Mutating a minibinder against a TfoX/Sxy family regulator

The target is a TfoX/Sxy family transcriptional regulator of competence genes from Verrucomicrobiales, or possibly one domain of it.

Target sequence: MTEDAALADRVADHFTVRAVAFETLKMMGGICFMIRGKMCVGVTRNRLMVRLDPALGDAPLARPGCVPMDLTGRRMKGFFFVHAEGHAEEEDLQGWLDLALEFNPRAKSAKSSKKAR

Starting binder: VTKEDLEEVLRETEGAESPEEAREAIKDLSSRHPSPRLTPIFEFLERYLGILSVDEVRFVLAAAIANFD

Structure prediction before any mutation:
Amino acid sequence: MTEDAALADRVADHFTVRAVAFETLKMMGGICFMIRGKMCVGVTRNRLMVRLDPALGDAPLARPGCVPMDLTGRRMKGFFFVHAEGHAEEEDLQGWLDLALEFNPRAKSAKSSKKAR
Amino acid sequence: VTKEDLEEVLRETEGAESPEEAREAIKDLSSRHPSPRLTPIFEFLERYLGILSVDEVRFVLAAAIANFD
Repeated sequence: MTEDAALADRVADHFTVRAVAFETLKMMGGICFMIRGKMCVGVTRNRLMVRLDPALGDAPLARPGCVPMDLTGRRMKGFFFVHAEGHAEEEDLQGWLDLALEFNPRAKSAKSSKKAR
Repeated sequence: VTKEDLEEVLRETEGAESPEEAREAIKDLSSRHPSPRLTPIFEFLERYLGILSVDEVRFVLAAAIANFD
């Protein structure tokens, strides 16, 4: 079992315990967990990718293993990677997943986008 | 697929406001820079643009870029 398969199983188990319906999408180099047609969390290279409320600002960075998702010099608000240190313990992983689940109903979907037609 | 390929796709979709606009931007990029390395990116986008918002697609591309370490 690869490290990503193991982490993905832990994510799926948590959603199952929470009675959350989800779908998985293969992304390039990882797995994305979709809830109600919206991206919730991802797993890539033994890192958790989380989509959190942008109103949290930088508060998630205070937790171990959490770094901003910063591409091409642009910070993606509300998006973070969580390295192994931050999800090794089940309580820590479950805390991240619950934060992402809490935000997911308010996350923008394709239907709520400016040009969703 | 290289990090630079993904970054170029991300830049080309920056101004798109709908999945259809993003698809057209990627088709235009493909016609200017035909490359077999871009085919997996186009297949990904074709599969997901009707399912995800343009912003969500860009964030998935961002995660893929981070995998190049």

Every structure and outcome here comes from prediction rather than measurement.

Would you expect N67->T, in the binder's fourth helix, to destabilise the complex? The starting design has no reliable placement on the target, so N67 has no known partners. Predicted stability stays about the same, and the start remains the current lead. T67 is modelled against target G29 and R45, without evident benefit.

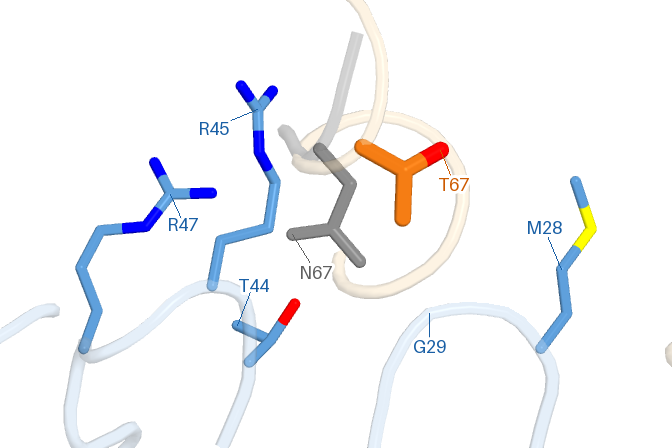
N67->T near target G29 and R45, with the old side chain gray, the new one orange and target residues blue. Each close-up shows one of several predicted models, with close polar atoms joined by dashes; a bond that most other predictions lack is treated as absent in the text.

Does F44->V, in helix 3, make the association less stable? Again there are no contacts to go on. No, computed stability is about the same, and the mutation is dropped. The binder still finds no settled position.

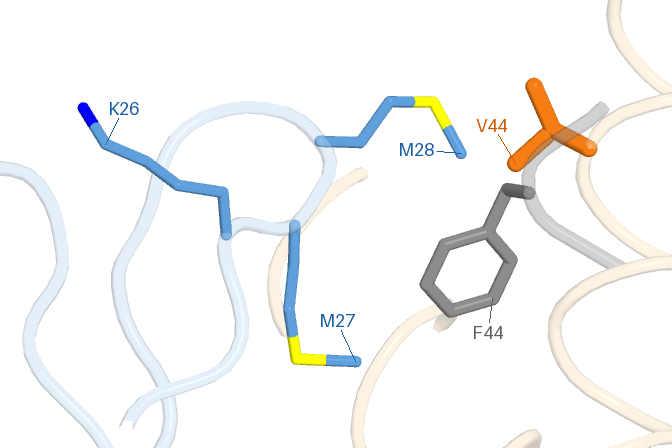
F44->V near target K26, M27 and M28.

Suppose G50->S/A63->F were introduced into helices 3 and 4 of this unplaced binder. What would happen to its binding? It would likely improve, and this mutant becomes the current lead. F63 nestles among target M27, M28, G30, T44 and M49, while S50 makes no consistent contact. Flexible methionines suit an aromatic ring, so F63 is a plausible anchor, though this mutant cannot separate the two mutations.

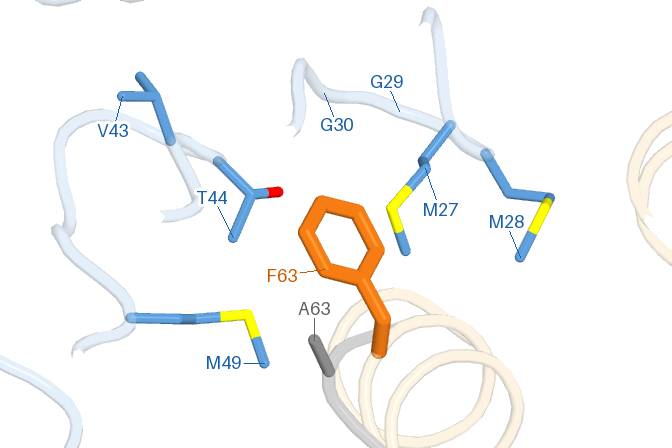
A63->F among target M27, M28, T44 and M49.

How does Y48->L affect affinity, given that this helix 3 tyrosine rests on target L25? Predicted affinity falls sharply. The binder loses its defined placement, perhaps because leucine cannot reproduce the ring's reach and flat shape.

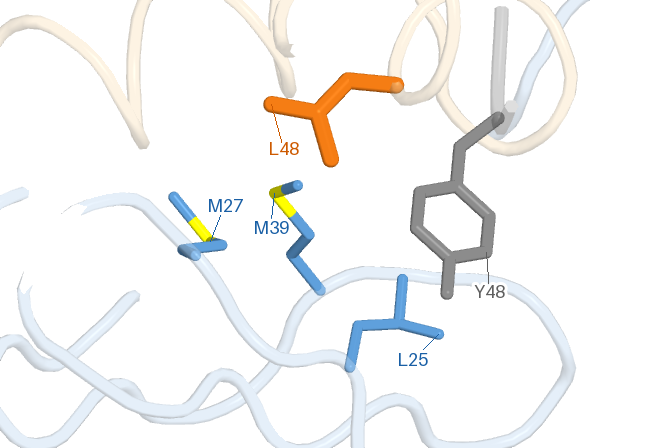
Y48->L laid onto the earlier design's pose, near target L25, M27 and M39.

If the R11->T/A66->F mutant were made, would it lose grip? R11, in helix 1, lies against the like-charged target R74, and A66, in helix 4, touches target F81. Yes, its grip is predicted to loosen. No dependable binding position remains. Crowding by the new ring may outweigh any relief of charge repulsion, but either mutation could be responsible.

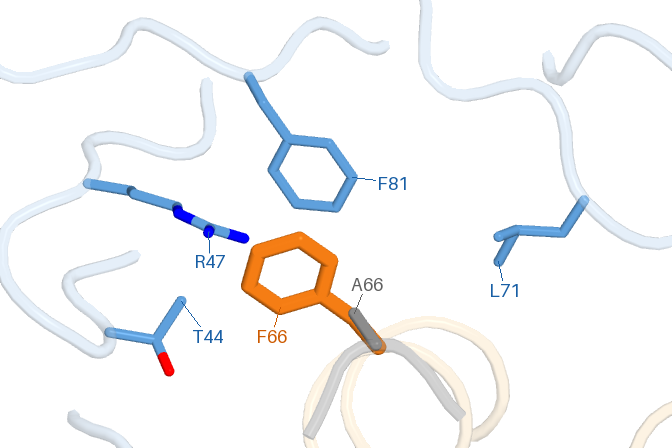
A66->F near target T44, R47, L71 and F81.

Would you expect F59->V to destabilise the complex? This helix 4 ring contacts target M27, M39, M49, M69 and F79. No, the complex is likely stabilised a great deal, making this the current lead. Valine keeps target M39, M69 and F79, while binder V60 gains target M28 and binder F63 gains target M69 and F81. The smaller side chain seems to let the whole helix seat better.

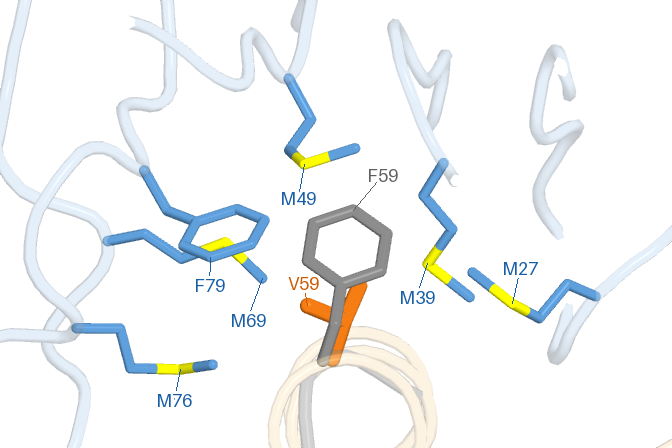
F59->V among target M39, M49, M69 and F79.

Does E56->R make the association less stable? E56, in helix 4, forms a salt bridge with target R51, touches target M39 and hydrogen bonds to its backbone. Yes, the modelled association becomes far less stable. The binder no longer docks convincingly, probably because a positive charge now faces the target's arginine.

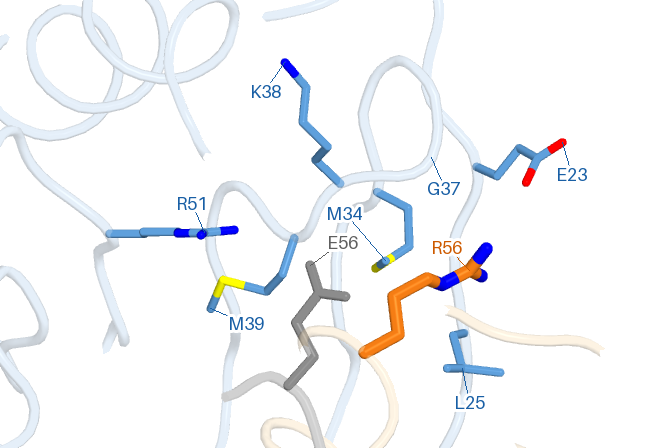
E56->R near target M39 and R51.

Suppose V54->I/N67->L were introduced into helix 4. What would happen to binding? V54 only grazes target S113, whereas N67 hydrogen bonds to target T44, R45 and the backbone of M28. Binding would probably weaken. I54 has no lasting partner, and L67 lies against target M28 and G29. Leucine's side chain cannot hydrogen bond, a likely cost, although its effect is not isolated.

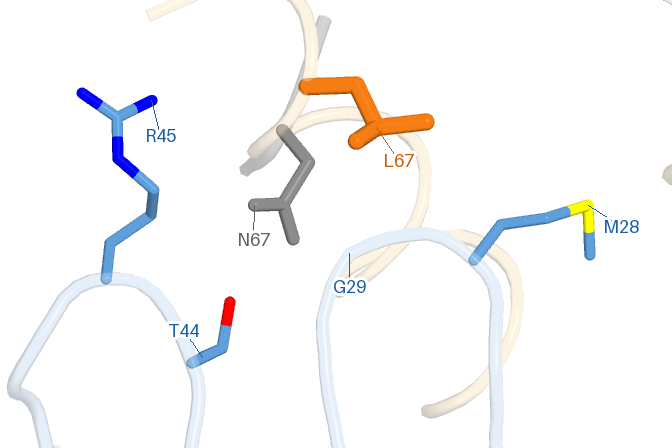
N67->L near target M28, G29, T44 and R45.

What does Y48->W, enlarging the ring that meets target L25, do to affinity? Computed affinity drops steeply. Tryptophan still reaches L25, but binder F44, V60 and F63 all lose target M28, suggesting that the bulk shifts the binder. With leucine also faring badly, the position appears to need tyrosine's particular shape.

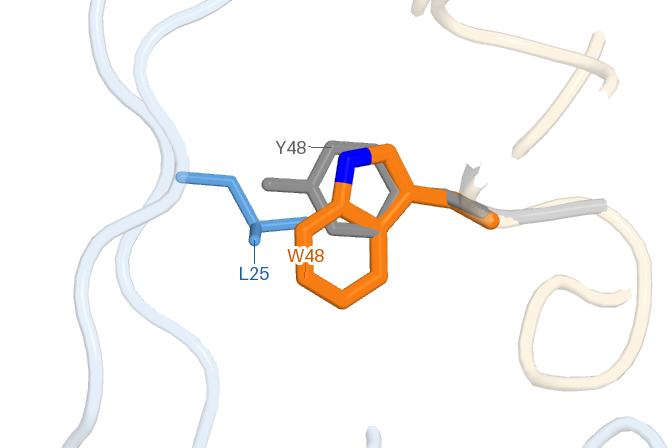
Y48->W beside target L25.

If the F44->L mutant were made, would it lose grip? In the current lead, F44 spans target L25, M27 and M28. Yes, its grip is expected to loosen. Leucine retains only M27, so it probably covers too little of this greasy patch. Valine's earlier neutral result came in a binder with no settled interface to lose.

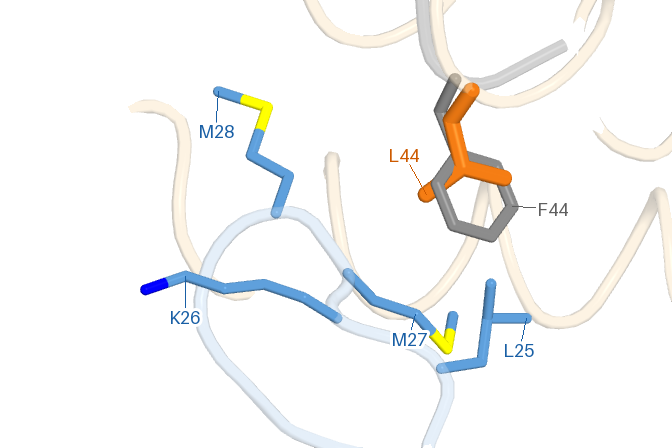
F44->L beside target L25, M27 and M28.

Would you expect E56->Q, at the glutamate that holds target R51 and M39, to destabilise the complex? Yes, it is likely destabilised severely. The binder has no trustworthy position. Glutamine is nearly the same size as glutamate but neutral, which points to the negative charge as the essential feature.

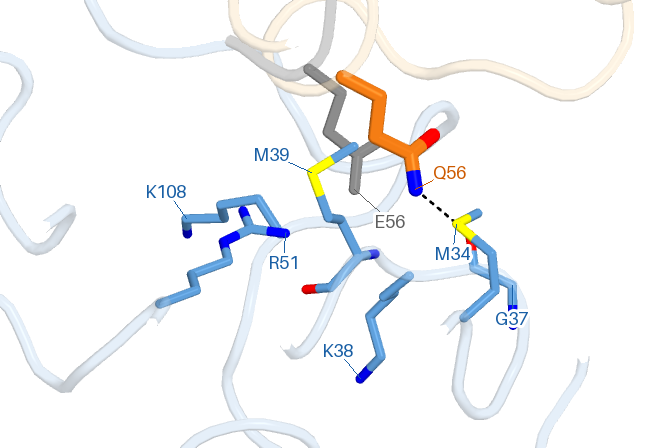
E56->Q near target K38, M39 and R51.

Does L52->I, at a loop residue that just brushes target M39 and A110, make the association less stable? Yes, it is predicted to be much less stable. I52 skims target M34 and A110, and binder F44, V60 and F63 lose target M28. The local contacts explain little; branching nearer the backbone may alter how the loop positions helices 3 and 4.

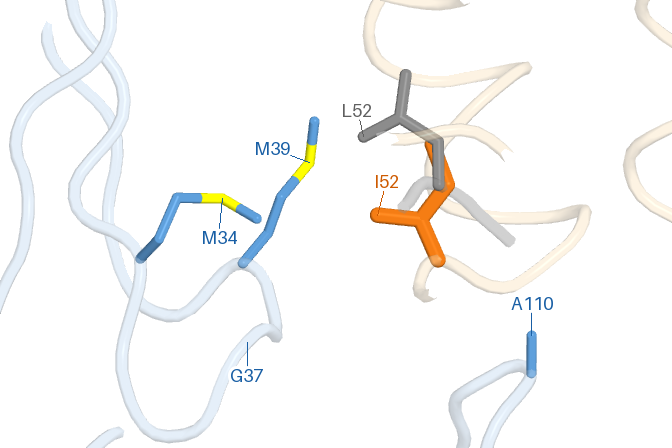
L52->I near target M34, M39 and A110.

Suppose Y48->S/L52->S were introduced, replacing the ring on target L25 and the leucine near target M39 and A110. What would happen to binding? It would probably weaken greatly. No clear docking survives. Small polar serines presumably remove needed hydrophobic support, though each one's share is unknown.

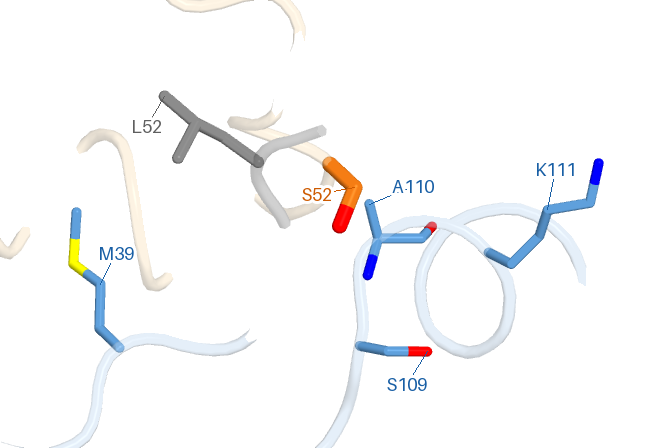
L52->S laid onto the earlier design's pose, near target M39 and A110.

How does D69->N affect affinity, given that the binder's last residue forms a salt bridge with target R45? Modelled affinity decreases greatly. The neutral asparagine hardly reaches R45, and several binder contacts with target M28 disappear. The charge pair may pin down this end of the binder.

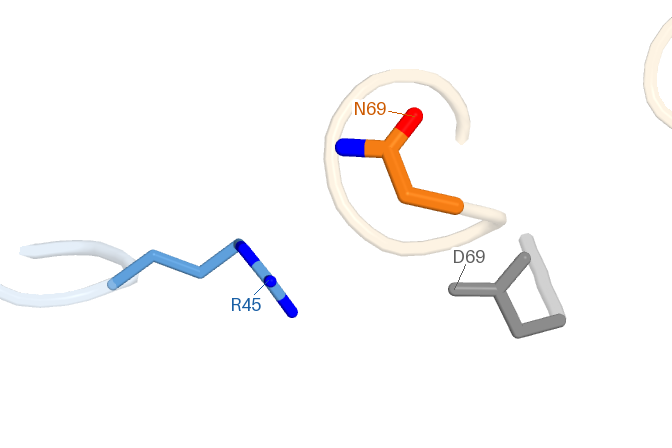
D69->N near target R45, with the old binder laid onto the new pose.

If the A66->V mutant were made, would it lose grip? A66 now has only glancing contact with target R45, R47 and L71. No, its grip is predicted to tighten, and it becomes the current lead. V66 presses against target R45 and F81 and makes a backbone hydrogen bond to R45, although binder N67 loses a bond to that arginine. Valine seems to fill a gap that may be too small for phenylalanine.

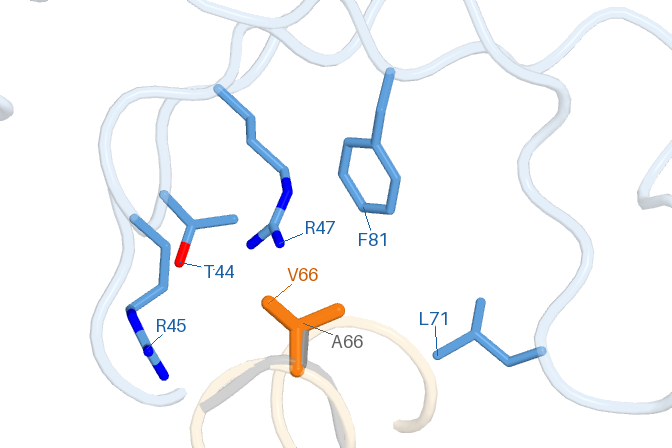
A66->V near target R45, R47, L71 and F81.

Would you expect F63->I to destabilise the complex? The ring is surrounded by target M27, M28, G30, G42, T44, M49 and F81. Yes, strong destabilisation is likely. Of those partners, isoleucine keeps only M27, T44 and F81. Hydrophobicity alone appears insufficient in a pocket that accommodates a broad ring.

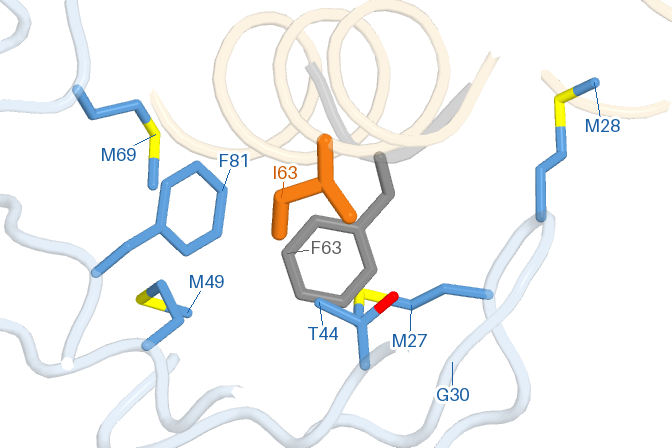
F63->I among target M27, M28, T44, M49 and F81.

Does V59->F/A64->N make the association less stable? In helix 4, V59 contacts target M39, M49, M69 and F79, and A64 touches target M28. Yes, the computed association is far less stable. Both new residues keep those partners, but binder I41, F44 and V60 lose target M28. This fits the earlier advantage of valine at 59, though asparagine may contribute too.

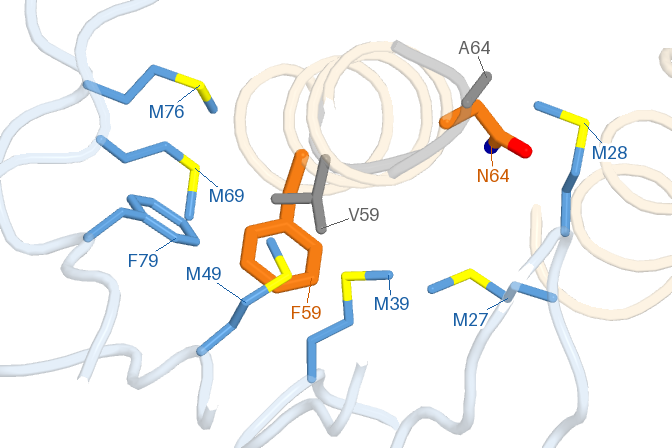
V59->F/A64->N near target M28, M39, M49, M69 and F79.

Suppose E7->I/I51->R were introduced. What would happen to binding? E7, in helix 1, lightly touches target L71 and T72, while I51, in helix 3, grazes target G37 and A110. Binding would likely improve, and this mutant becomes the current lead. I7 rests against target T72, and the binder's new R51 forms a salt bridge with target E23. Each turns a marginal position into a definite contact, so either or both may help.

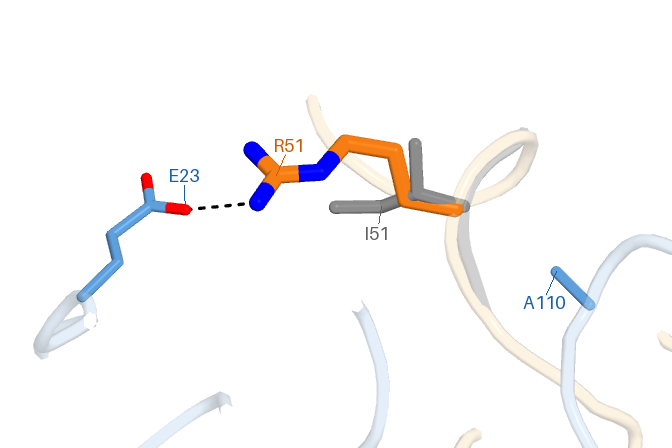
I51->R near target E23 and A110.

What does R58->H/A62->G do to affinity? Both lie in helix 4, with R58 just reaching target M76 and A62 skimming target M69, L71 and M76. Predicted affinity decreases sharply. H58 settles against target M76 and G62 stays marginal, while binder F44, V60 and F63 lose target M28. Glycine may loosen the helix, but losing the arginine could also matter.

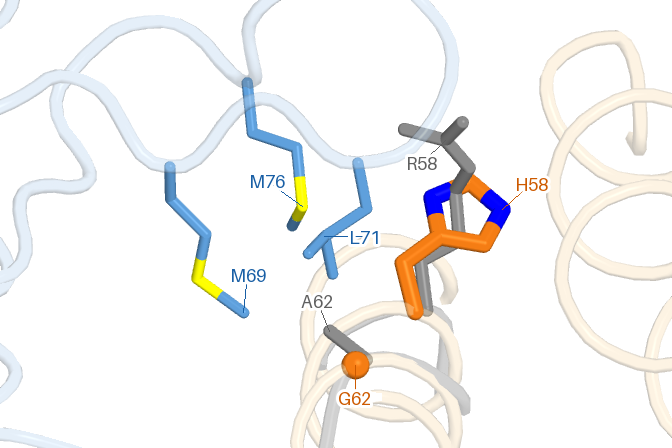
R58->H/A62->G near target M69, L71 and M76.

The best design overall carries E7->I/G50->S/I51->R/F59->V/A63->F/A66->V. It has a confidently modelled interface and is predicted to bind far better than the start.

Final binder: VTKEDLIEVLRETEGAESPEEAREAIKDLSSRHPSPRLTPIFEFLERYLSRLSVDEVRVVLAFAIVNFD

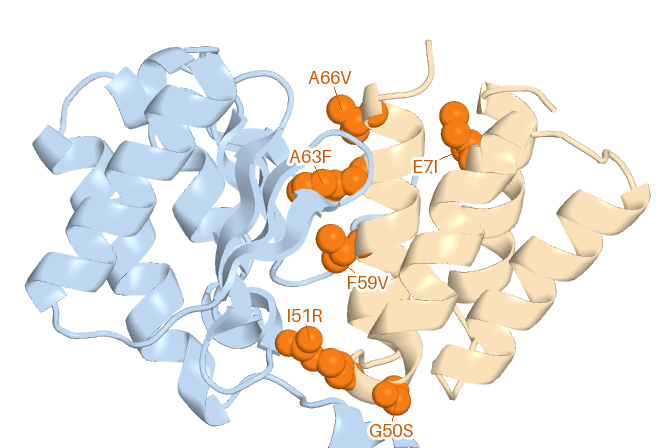
The final complex, with the target pale blue, the binder pale orange and side chains that differ from the start as orange spheres.

The predictions favor a binder that lays helix 4 across the target's methionine-rich surface, with side chains sized to fit: a phenylalanine ring at 63 and compact valines at 59 and 66. From helix 3, binder F44 and Y48 supply aromatic cover for target L25, M27 and M28, and the following loop does best with leucine at 52.

Around that core, they favor complementary polar groups: acids at binder 56 and 69 near target R51 and R45, and asparagine at 67 to hydrogen bond with target T44 and the M28 backbone. Arginine at binder 51, facing target E23, and isoleucine at 7, against target T72, are favored as a pair. They argue against neutralising the two acids, resizing the rings, putting bulky residues at 59 or 66 and, more tentatively, placing glycine within helix 4. Lost contact with target M28 is a recurring warning sign, even when the mutation sits some distance away.